The target is an RNase H type-1 domain-containing protein from Pseudomonadota.

Target sequence: MTEAPTRNIYVAIWGICQGNPGPGAYTATIQNIDTGAEKRLQGRAGSTTANRMELTAAIEGLNFLRPGAVVTVIANSEYVAKGMNEWLPGWKAKGWRTASKKPVQNADLWGKLDAAAGKHESVRWVVGERTR

Starting minibinder: NKLIKKAKKVLKRAKKALKKTKKLVKKNGGKTSEEADKEVKKLRNELGDLQYLYAEIKRKYGGDKEAQKFLKKVAKHIFKFIDFLTEYDKLKQ

Predicted complex (target, then binder):
């Protein structure tokens, strides 16, 4: 049987925080569907939010991968997916400010995530169940 | 609640895997081993299931006070699992 396409990478992200702000954690699970290889990343932050942990998970997962991958990022909340799919183009065009001209919340991490995603051939952002 | 019942079982298995891993590391002079690696793999799998169940319970029952109390308890355990896994990864380096 021939080798499956090498470009089927999934990154499942997850973030949690007790309090808002408060102590938090993230995980990122990276799976190469073609090879079955899996890598799990994790980390903690002392005073953060769930949204910041989800952003961090995505950044760390995408930065772990060598450039040029075809990636699907699976989030269990809409925050990261809506940001990347719907909000980011407008934010970049408007200098990272909302329609009311206030600074975009978490602009520092959104900028890092945009850069991390830009290293790859494509990144698709979905909300959904993990295969596992 | 079916999801909470399932999450309790997953949490119990994750706690058991953590305890067994700690014992194996101590038995091996504070070092990793193939046996400990197998238990860490079990812990990582249970943690993944727990994370999924946490998210589903929060989505479906996040407004329920009993579910909120349960999720707060689960979060504390998840922090412990992540702290341990971070230390275990340092040993593997």
């Amino acid at each position: 049987m021939t080798e499956a396409p090498t470009r089927n990478i999934y990154v499942a992200i997850w973030g949690i925080c007790q309090g808002n702000p408060g102590p938090g954690a993230y995980t990122a699970t990276i799976q190469n569907i073609d090879t079955g290889a899996e890598k799990r990343l994790q980390g903690r932050a002392g005073s953060t939010t769930a949204n910041r942990m989800e952003l961090t998970a995505a950044i760390e997962g995408l930065n772990f991968l060598r450039p040029g991958a075809v990636v699907t990022v699976i989030a269990n909340s809409e925050y990261v997916a809506k940001g990347m799919n719907e909000w980011l183009p407008g934010w970049k065009a408007k200098g990272w400010r909302t329609a009311s001209k206030k600074p975009v919340q978490n602009a520092d991490l959104w900028g890092k995530l945009d850069a991390a995603a830009g290293k790859h051939e494509s990144v698709r952002w979905v909300v959904g169940e993990r295969t596992r | 609640n079916k999801l909470i019942k399932k999450a309790k079982k997953v949490l119990k298995r994750a706690k058991k895997a953590l305890k067994k891993t700690k014992k194996l590391v101590k038995k091996n002079g504070g070092k990793t081993s193939e046996e400990a690696d197998k238990e860490v793999k079990k812990l990582r799998n249970e943690l993944g299931d727990l994370q999924y169940l946490y998210a589903e319970i929060k989505r479906k029952y996040g407004g329920d006070k009993e579910a909120q109390k349960f999720l707060k308890k689960v979060a504390k355990h998840i922090f412990k699992f992540i702290d341990f896994l971070t230390e275990y990864d340092k040993l593997k380096q």

All structures and effects on binding here came from computation, not from experiments.

The first candidate changed the binder's I to V at position 82 and D to S at position 83, and predicted affinity decreased sharply. These helix 3 residues had both touched target R44, I82 by packing and D83 through a salt bridge. The edited binder could not be placed reliably, so its contacts were unknown.

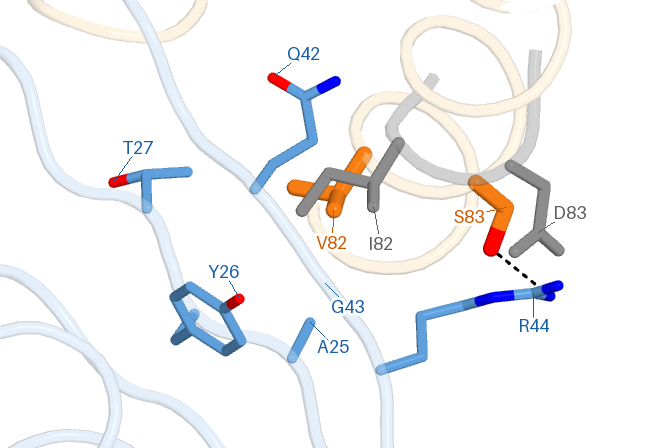
I to V at 82 and D to S at 83 near target T27, Q42 and R44, with old side chains gray, new ones orange and target residues blue. Only one of the repeated predictions is pictured each time, with dashes for its possible hydrogen bonds; the text goes by what most predictions agree on, which may be fewer bonds.

With N to T at position 45 and I to T at position 82, computed binding went down. In helix 2, T45 lost the hydrogen bond to target R40, while T82 traded target T27 for G43. Either the shorter reach at 45 or the greater polarity at 82 could have been responsible.

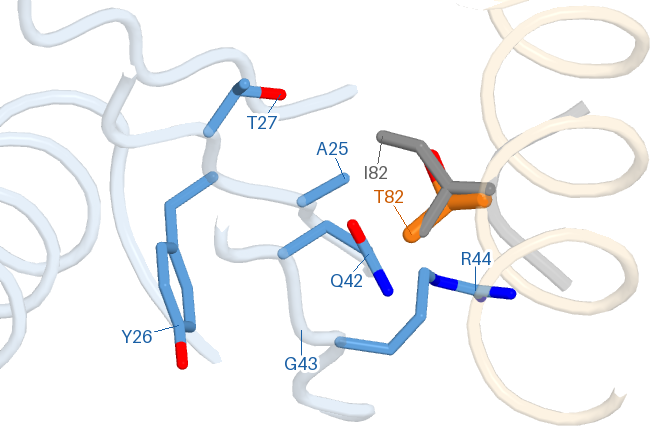
I to T at 82 beside target T27, Q42, G43 and R44.

N to D at position 45 and G to E at position 48 made the modelled interaction stronger. D45 replaced a hydrogen bond to target R40 with a salt bridge. E48 put a side chain where there had been none, bridging to the same arginine and touching target R130. Acids probably suited this basic patch, and the candidate became the current lead.

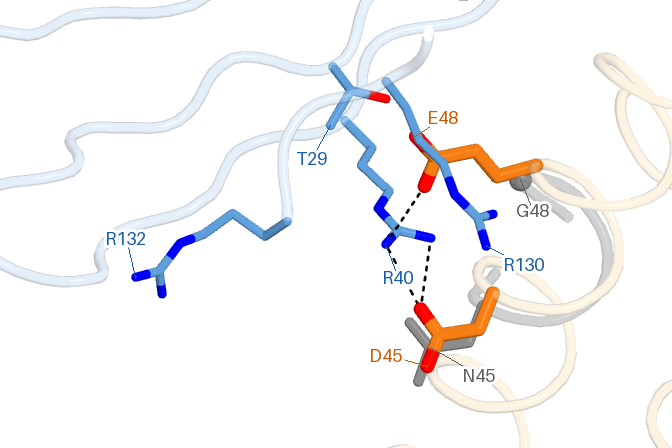
N to D at 45 and G to E at 48 with target R40, R130 and R132.

Next came R to D at position 44, Y to F at 54, I to T at 82 and L to N at 85, and predicted binding was much weaker. N85 gained a hydrogen bond to target Q42, but D44 and T82 lost hold of that residue. Binder F54 and I78 also no longer rested against target W14, suggesting a looser hydrophobic interface.

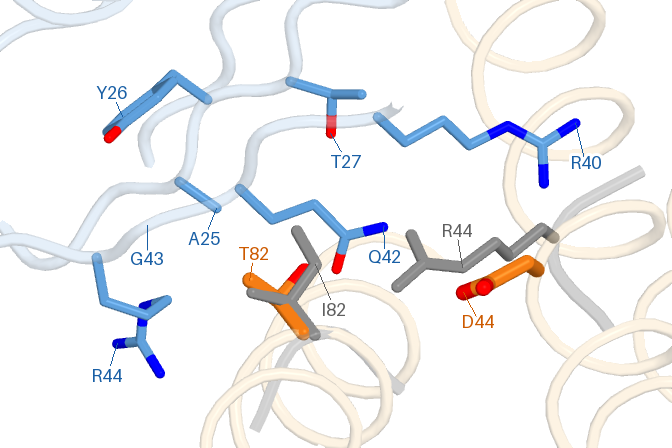
I to T at 82 and R to D at 44 near target R40, Q42 and R44.

Y to D at position 52 with D to G at position 89 was computed to be unfavorable. D52 added a salt bridge to target R130, but G89 gave up the hydrogen bond to target Q42. Binder E56 also ended up near target E129, a possible source of repulsion.

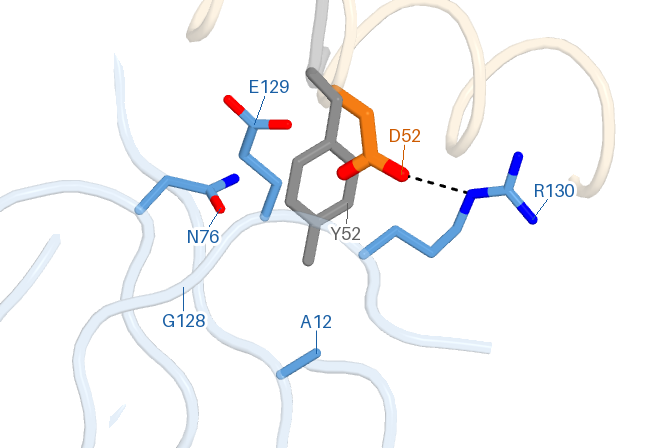
Y to D at 52 beside target E129 and R130.

After A to Q at position 55 and F to Q at position 79, computed binding went down steeply. Q55 sat closer to target W14 and N76 than alanine had. F79 had lain across target Q18, P23, G24, A25 and R44, and the glutamine's hydrogen bonds to the P23 backbone and R44 apparently could not replace that broad contact.

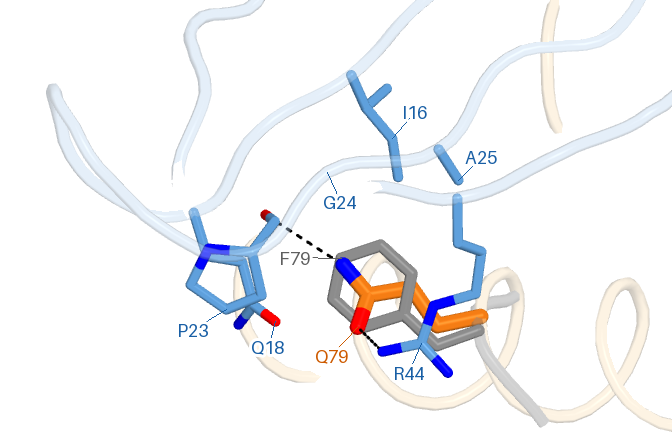
F to Q at 79 against target Q18, P23, G24, A25 and R44.

For A to S at position 55 and K to N at position 72, predicted affinity increased. Alanine had only grazed target W14, whereas the serine hydroxyl hydrogen-bonded to it. N72 kept the backbone hydrogen bond to target Q18, so the serine seemed the likelier contributor, though it was not tested alone. Both edits joined the current lead.

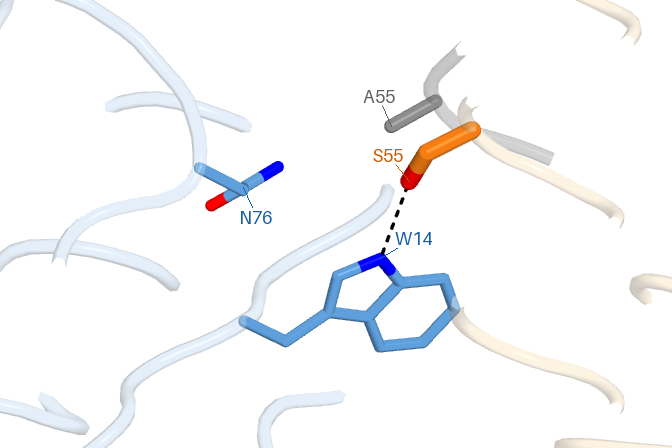
A to S at 55 with target W14 and N76.

Q to H at position 51 and L to E at position 85 left the modelled interaction far weaker. H51 kept a hydrogen bond to target T27 but stopped packing against it. E85 formed a salt bridge with target R40 while binder D45 lost its own, so the acids may have competed for one arginine.

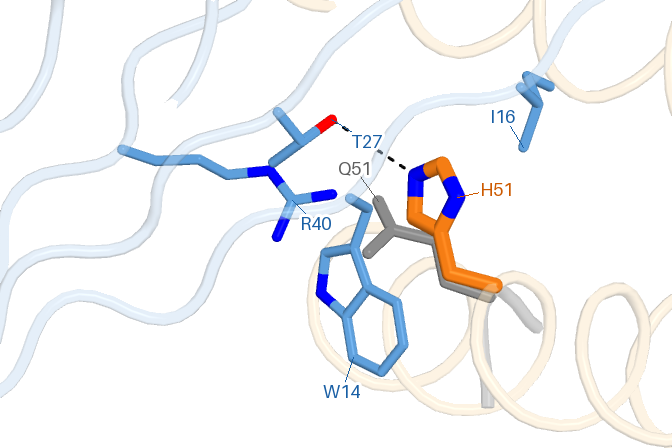
Q to H at 51 near target W14 and T27.

Combining Y to W at position 54, A to L at 75, F to D at 79 and T to K at 86 was computed to be highly unfavorable. D79 made a salt bridge with target R44 but abandoned the rest of the surface that phenylalanine had covered. The bulkier W54 and L75 found new contacts, yet binder positions 51 and 54 both lost their packing against target W14.

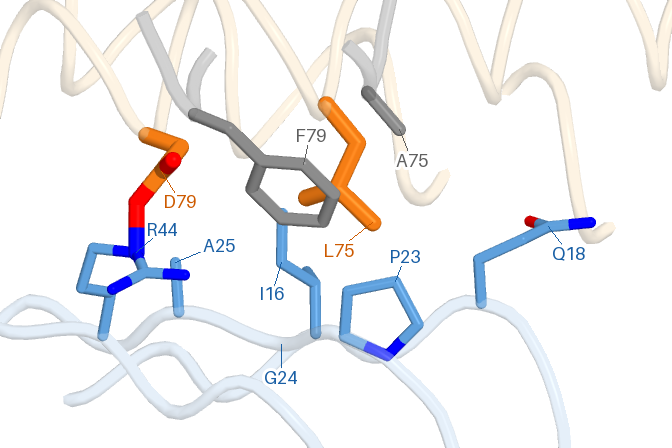
F to D at 79 and A to L at 75 by target I16, Q18, P23 and R44.

With R to D at position 44, Y to D at 52, S to F at 55 and F to R at 79, predicted binding was again much weaker. The replaced residues had engaged target R40, E129, W14 and the surface around P23, respectively. No dependable model of the complex emerged to show which change mattered.

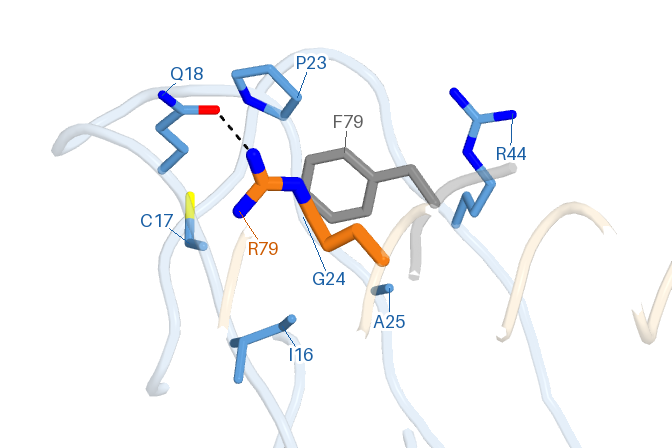
F to R at 79 near target I16, P23 and R44.

The next candidate carried R to Q at position 44, D to K at 49, N to S at 72 and K to N at 76, and computed binding went up. Q44 lost a hydrogen bond to target Q42 but held target R40 as before, now without a positive charge that may have repelled it. S72 added a hydrogen bond to target Q18 alongside the backbone one, while positions 49 and 76 made little or no contact. All four edits passed into the current lead, their separate contributions unresolved.

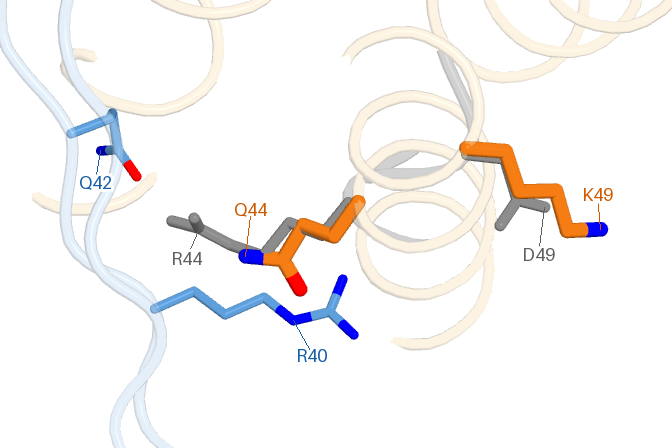
R to Q at 44 and D to K at 49 with target R40 and Q42.

Y to K at position 52 and D to Y at position 83 decreased predicted affinity greatly. K52 lost the tyrosine's contact with target E129. Y83 merely leaned on target R44 where aspartate had formed a salt bridge, and binder F79 lost touch with that arginine too.

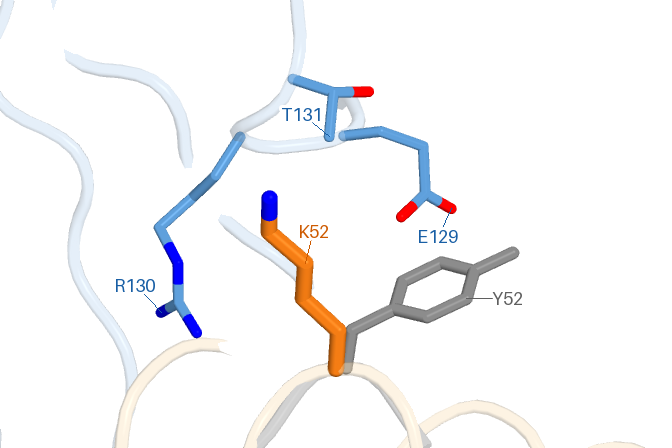
Y to K at 52 beside target E129 and R130.

When Y to K at position 52 came with Q to M at position 51, computed binding was essentially unchanged. This time K52 formed a salt bridge with target E129. M51 spread over more of the target strands around W14 and T27, perhaps offsetting the hydrogen bonds lost at binder positions 51 and 55. Neither edit was kept, but the tolerance for lysine here pointed to position 83 as the previous candidate's likelier problem.

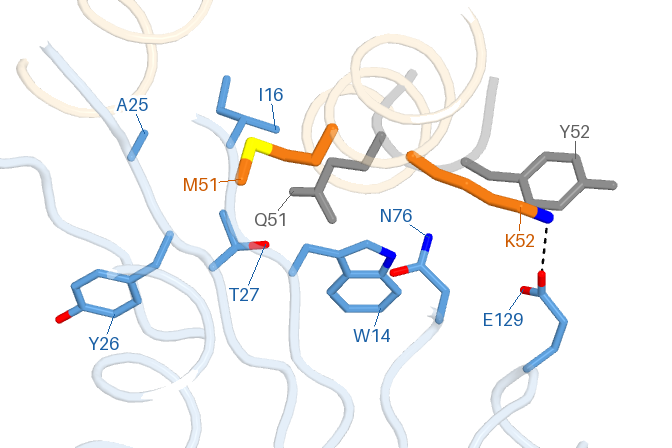
Q to M at 51 and Y to K at 52 near target W14, T27 and E129.

Y to F at position 52 and S to K at position 72 left predicted affinity about level, and the current lead stayed as it was. F52 lay against target E129 as tyrosine had, and K72 retained only the backbone hydrogen bond to target Q18. Neither hydroxyl appeared essential.

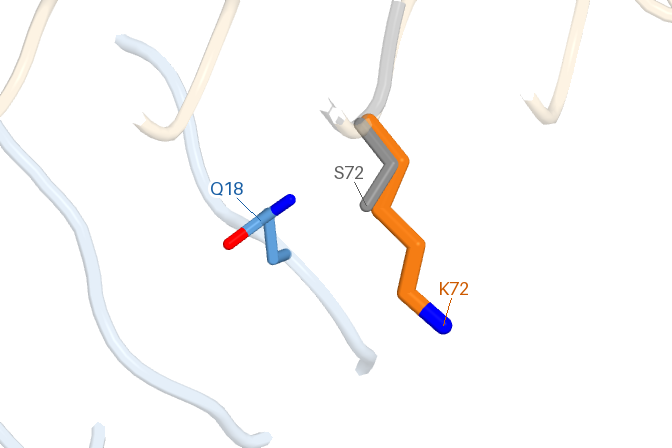
S to K at 72 with target Q18.

Following E to G at position 48 and F to Y at position 79, the modelled interaction got much weaker. Y79 kept most of the ring's contacts and added hydrogen bonds to target Q18 and the P23 backbone. Glycine, however, erased the salt bridges to target R40 and R130.

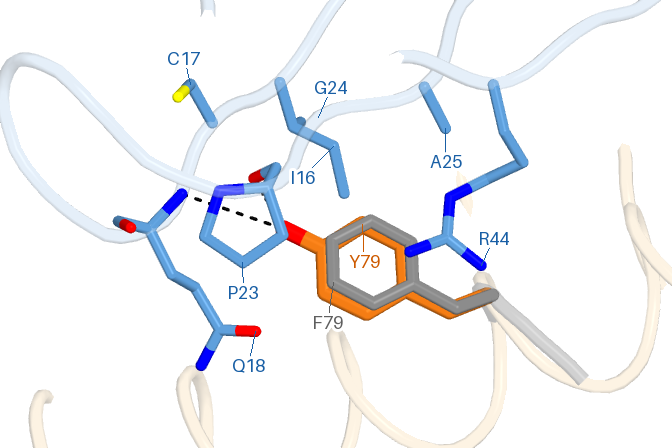
F to Y at 79 near target Q18, P23 and R44.

Y to V at position 54 with L to S at position 85 was computed to be unfavorable. V54 still touched target W14 but no longer reached I16, and S85 only brushed target Q42, where leucine had rested. The smaller side chains probably buried less of the target surface.

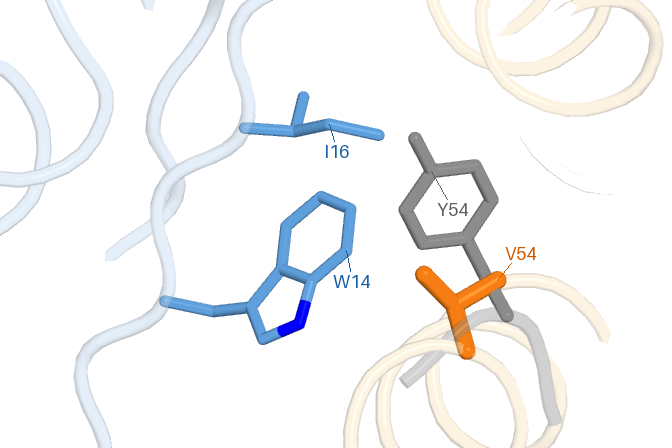
Y to V at 54 beside target W14 and I16.

Pairing S to E at position 55 with F to Y at position 79 made predicted binding weaker. E55 preserved the hydrogen bonds to target W14 and N76, and Y79 again bonded to the target loop, but binder Q51 lost its backbone hydrogen bond to W14. The drop was milder than when Y79 came with G48, suggesting that removing binder E48 had been costly there.

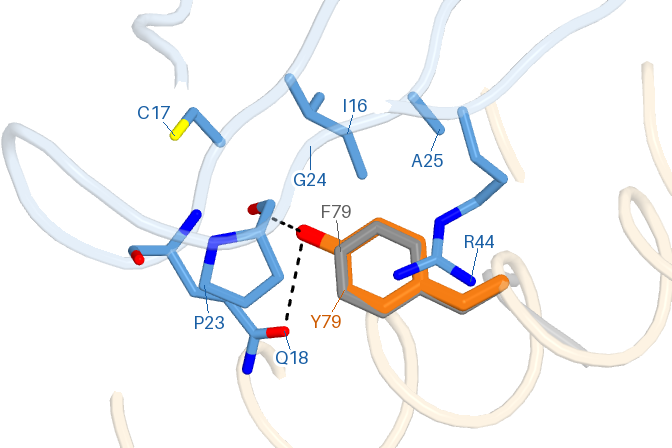
F to Y at 79 against target I16, Q18, P23 and R44.

With S to W at position 55 and F to L at position 79, computed binding went down. W55 lay against target N76 and S77 and bonded to the N76 backbone, but gave up the hydrogen bond to target W14. L79 still covered target P23, G24, A25 and R44 while missing I16 and Q18, so a smaller hydrophobic group may have been only a partial substitute for the ring.

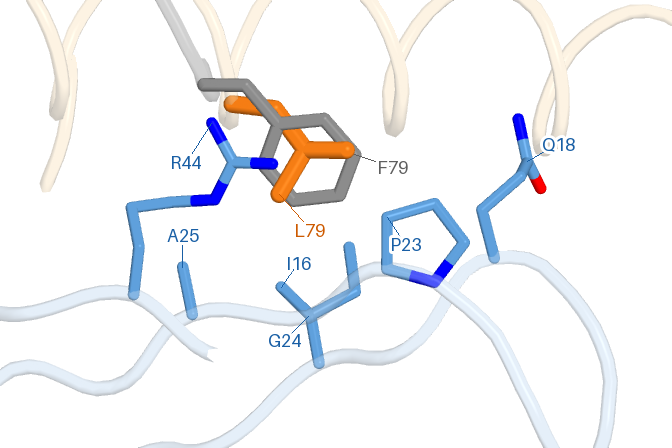
F to L at 79 near target I16, Q18, P23 and R44.

Q to E at position 44 and F to Q at position 79 decreased predicted affinity sharply. E44 formed a salt bridge with target R40, but binder D45 and E48 both lost theirs, again suggesting competition among acids. Q79 hydrogen-bonded to target R44 and the P23 backbone while losing the ring's contacts with target I16, Q18, G24 and A25.

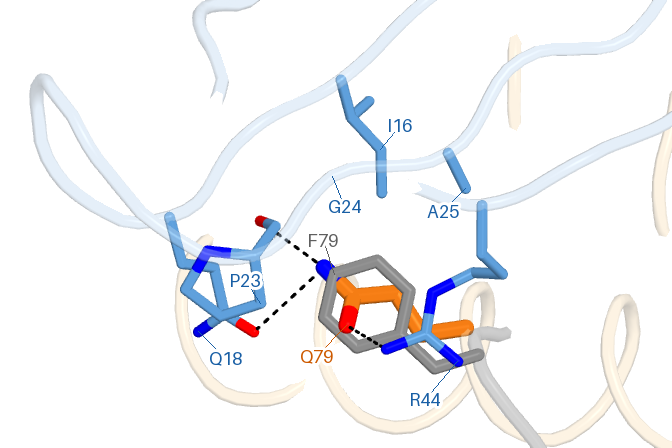
F to Q at 79 with target I16, Q18, P23, A25 and R44.

The best design overall was the candidate that introduced Q44, K49, S72 and N76 on top of the earlier D45, E48 and S55. Its predicted binding was much stronger than that of the starting minibinder, and its interface was modelled with confidence.

Final minibinder: NKLIKKAKKVLKRAKKALKKTKKLVKKNGGKTSEEADKEVKKLQDELEKLQYLYSEIKRKYGGDKEAQKFLSKVANHIFKFIDFLTEYDKLKQ

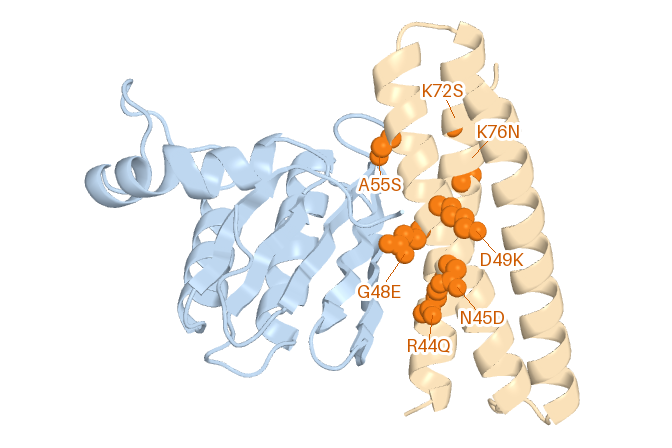
The whole final complex, with the target pale blue, the binder pale orange and side chains that differ from the start as orange spheres.

On binder helix 3, the predictions favored phenylalanine at 79, spread across target I16, Q18, P23, G24, A25 and R44. Every candidate that replaced it had weaker predicted binding, consistently by a large margin with glutamine or a charged residue, although each carried other edits too. Nearby, the models preferred isoleucine at 82 and leucine at 85 against target Q42, and aspartate at 83 paired with target R44.

On helix 2, the predictions favored acids at 45 and 48 facing the basic patch of target R40 and R130, with a neutral glutamine at 44. Around target W14 they favored glutamine or methionine at 51, tyrosine at 54 and a small hydrogen-bonding serine at 55, while binder positions 52 and 72 accepted some variety. They argued against crowding more acids around target R40, putting bulky residues at 55, and trading broad hydrophobic contact for isolated polar bonds.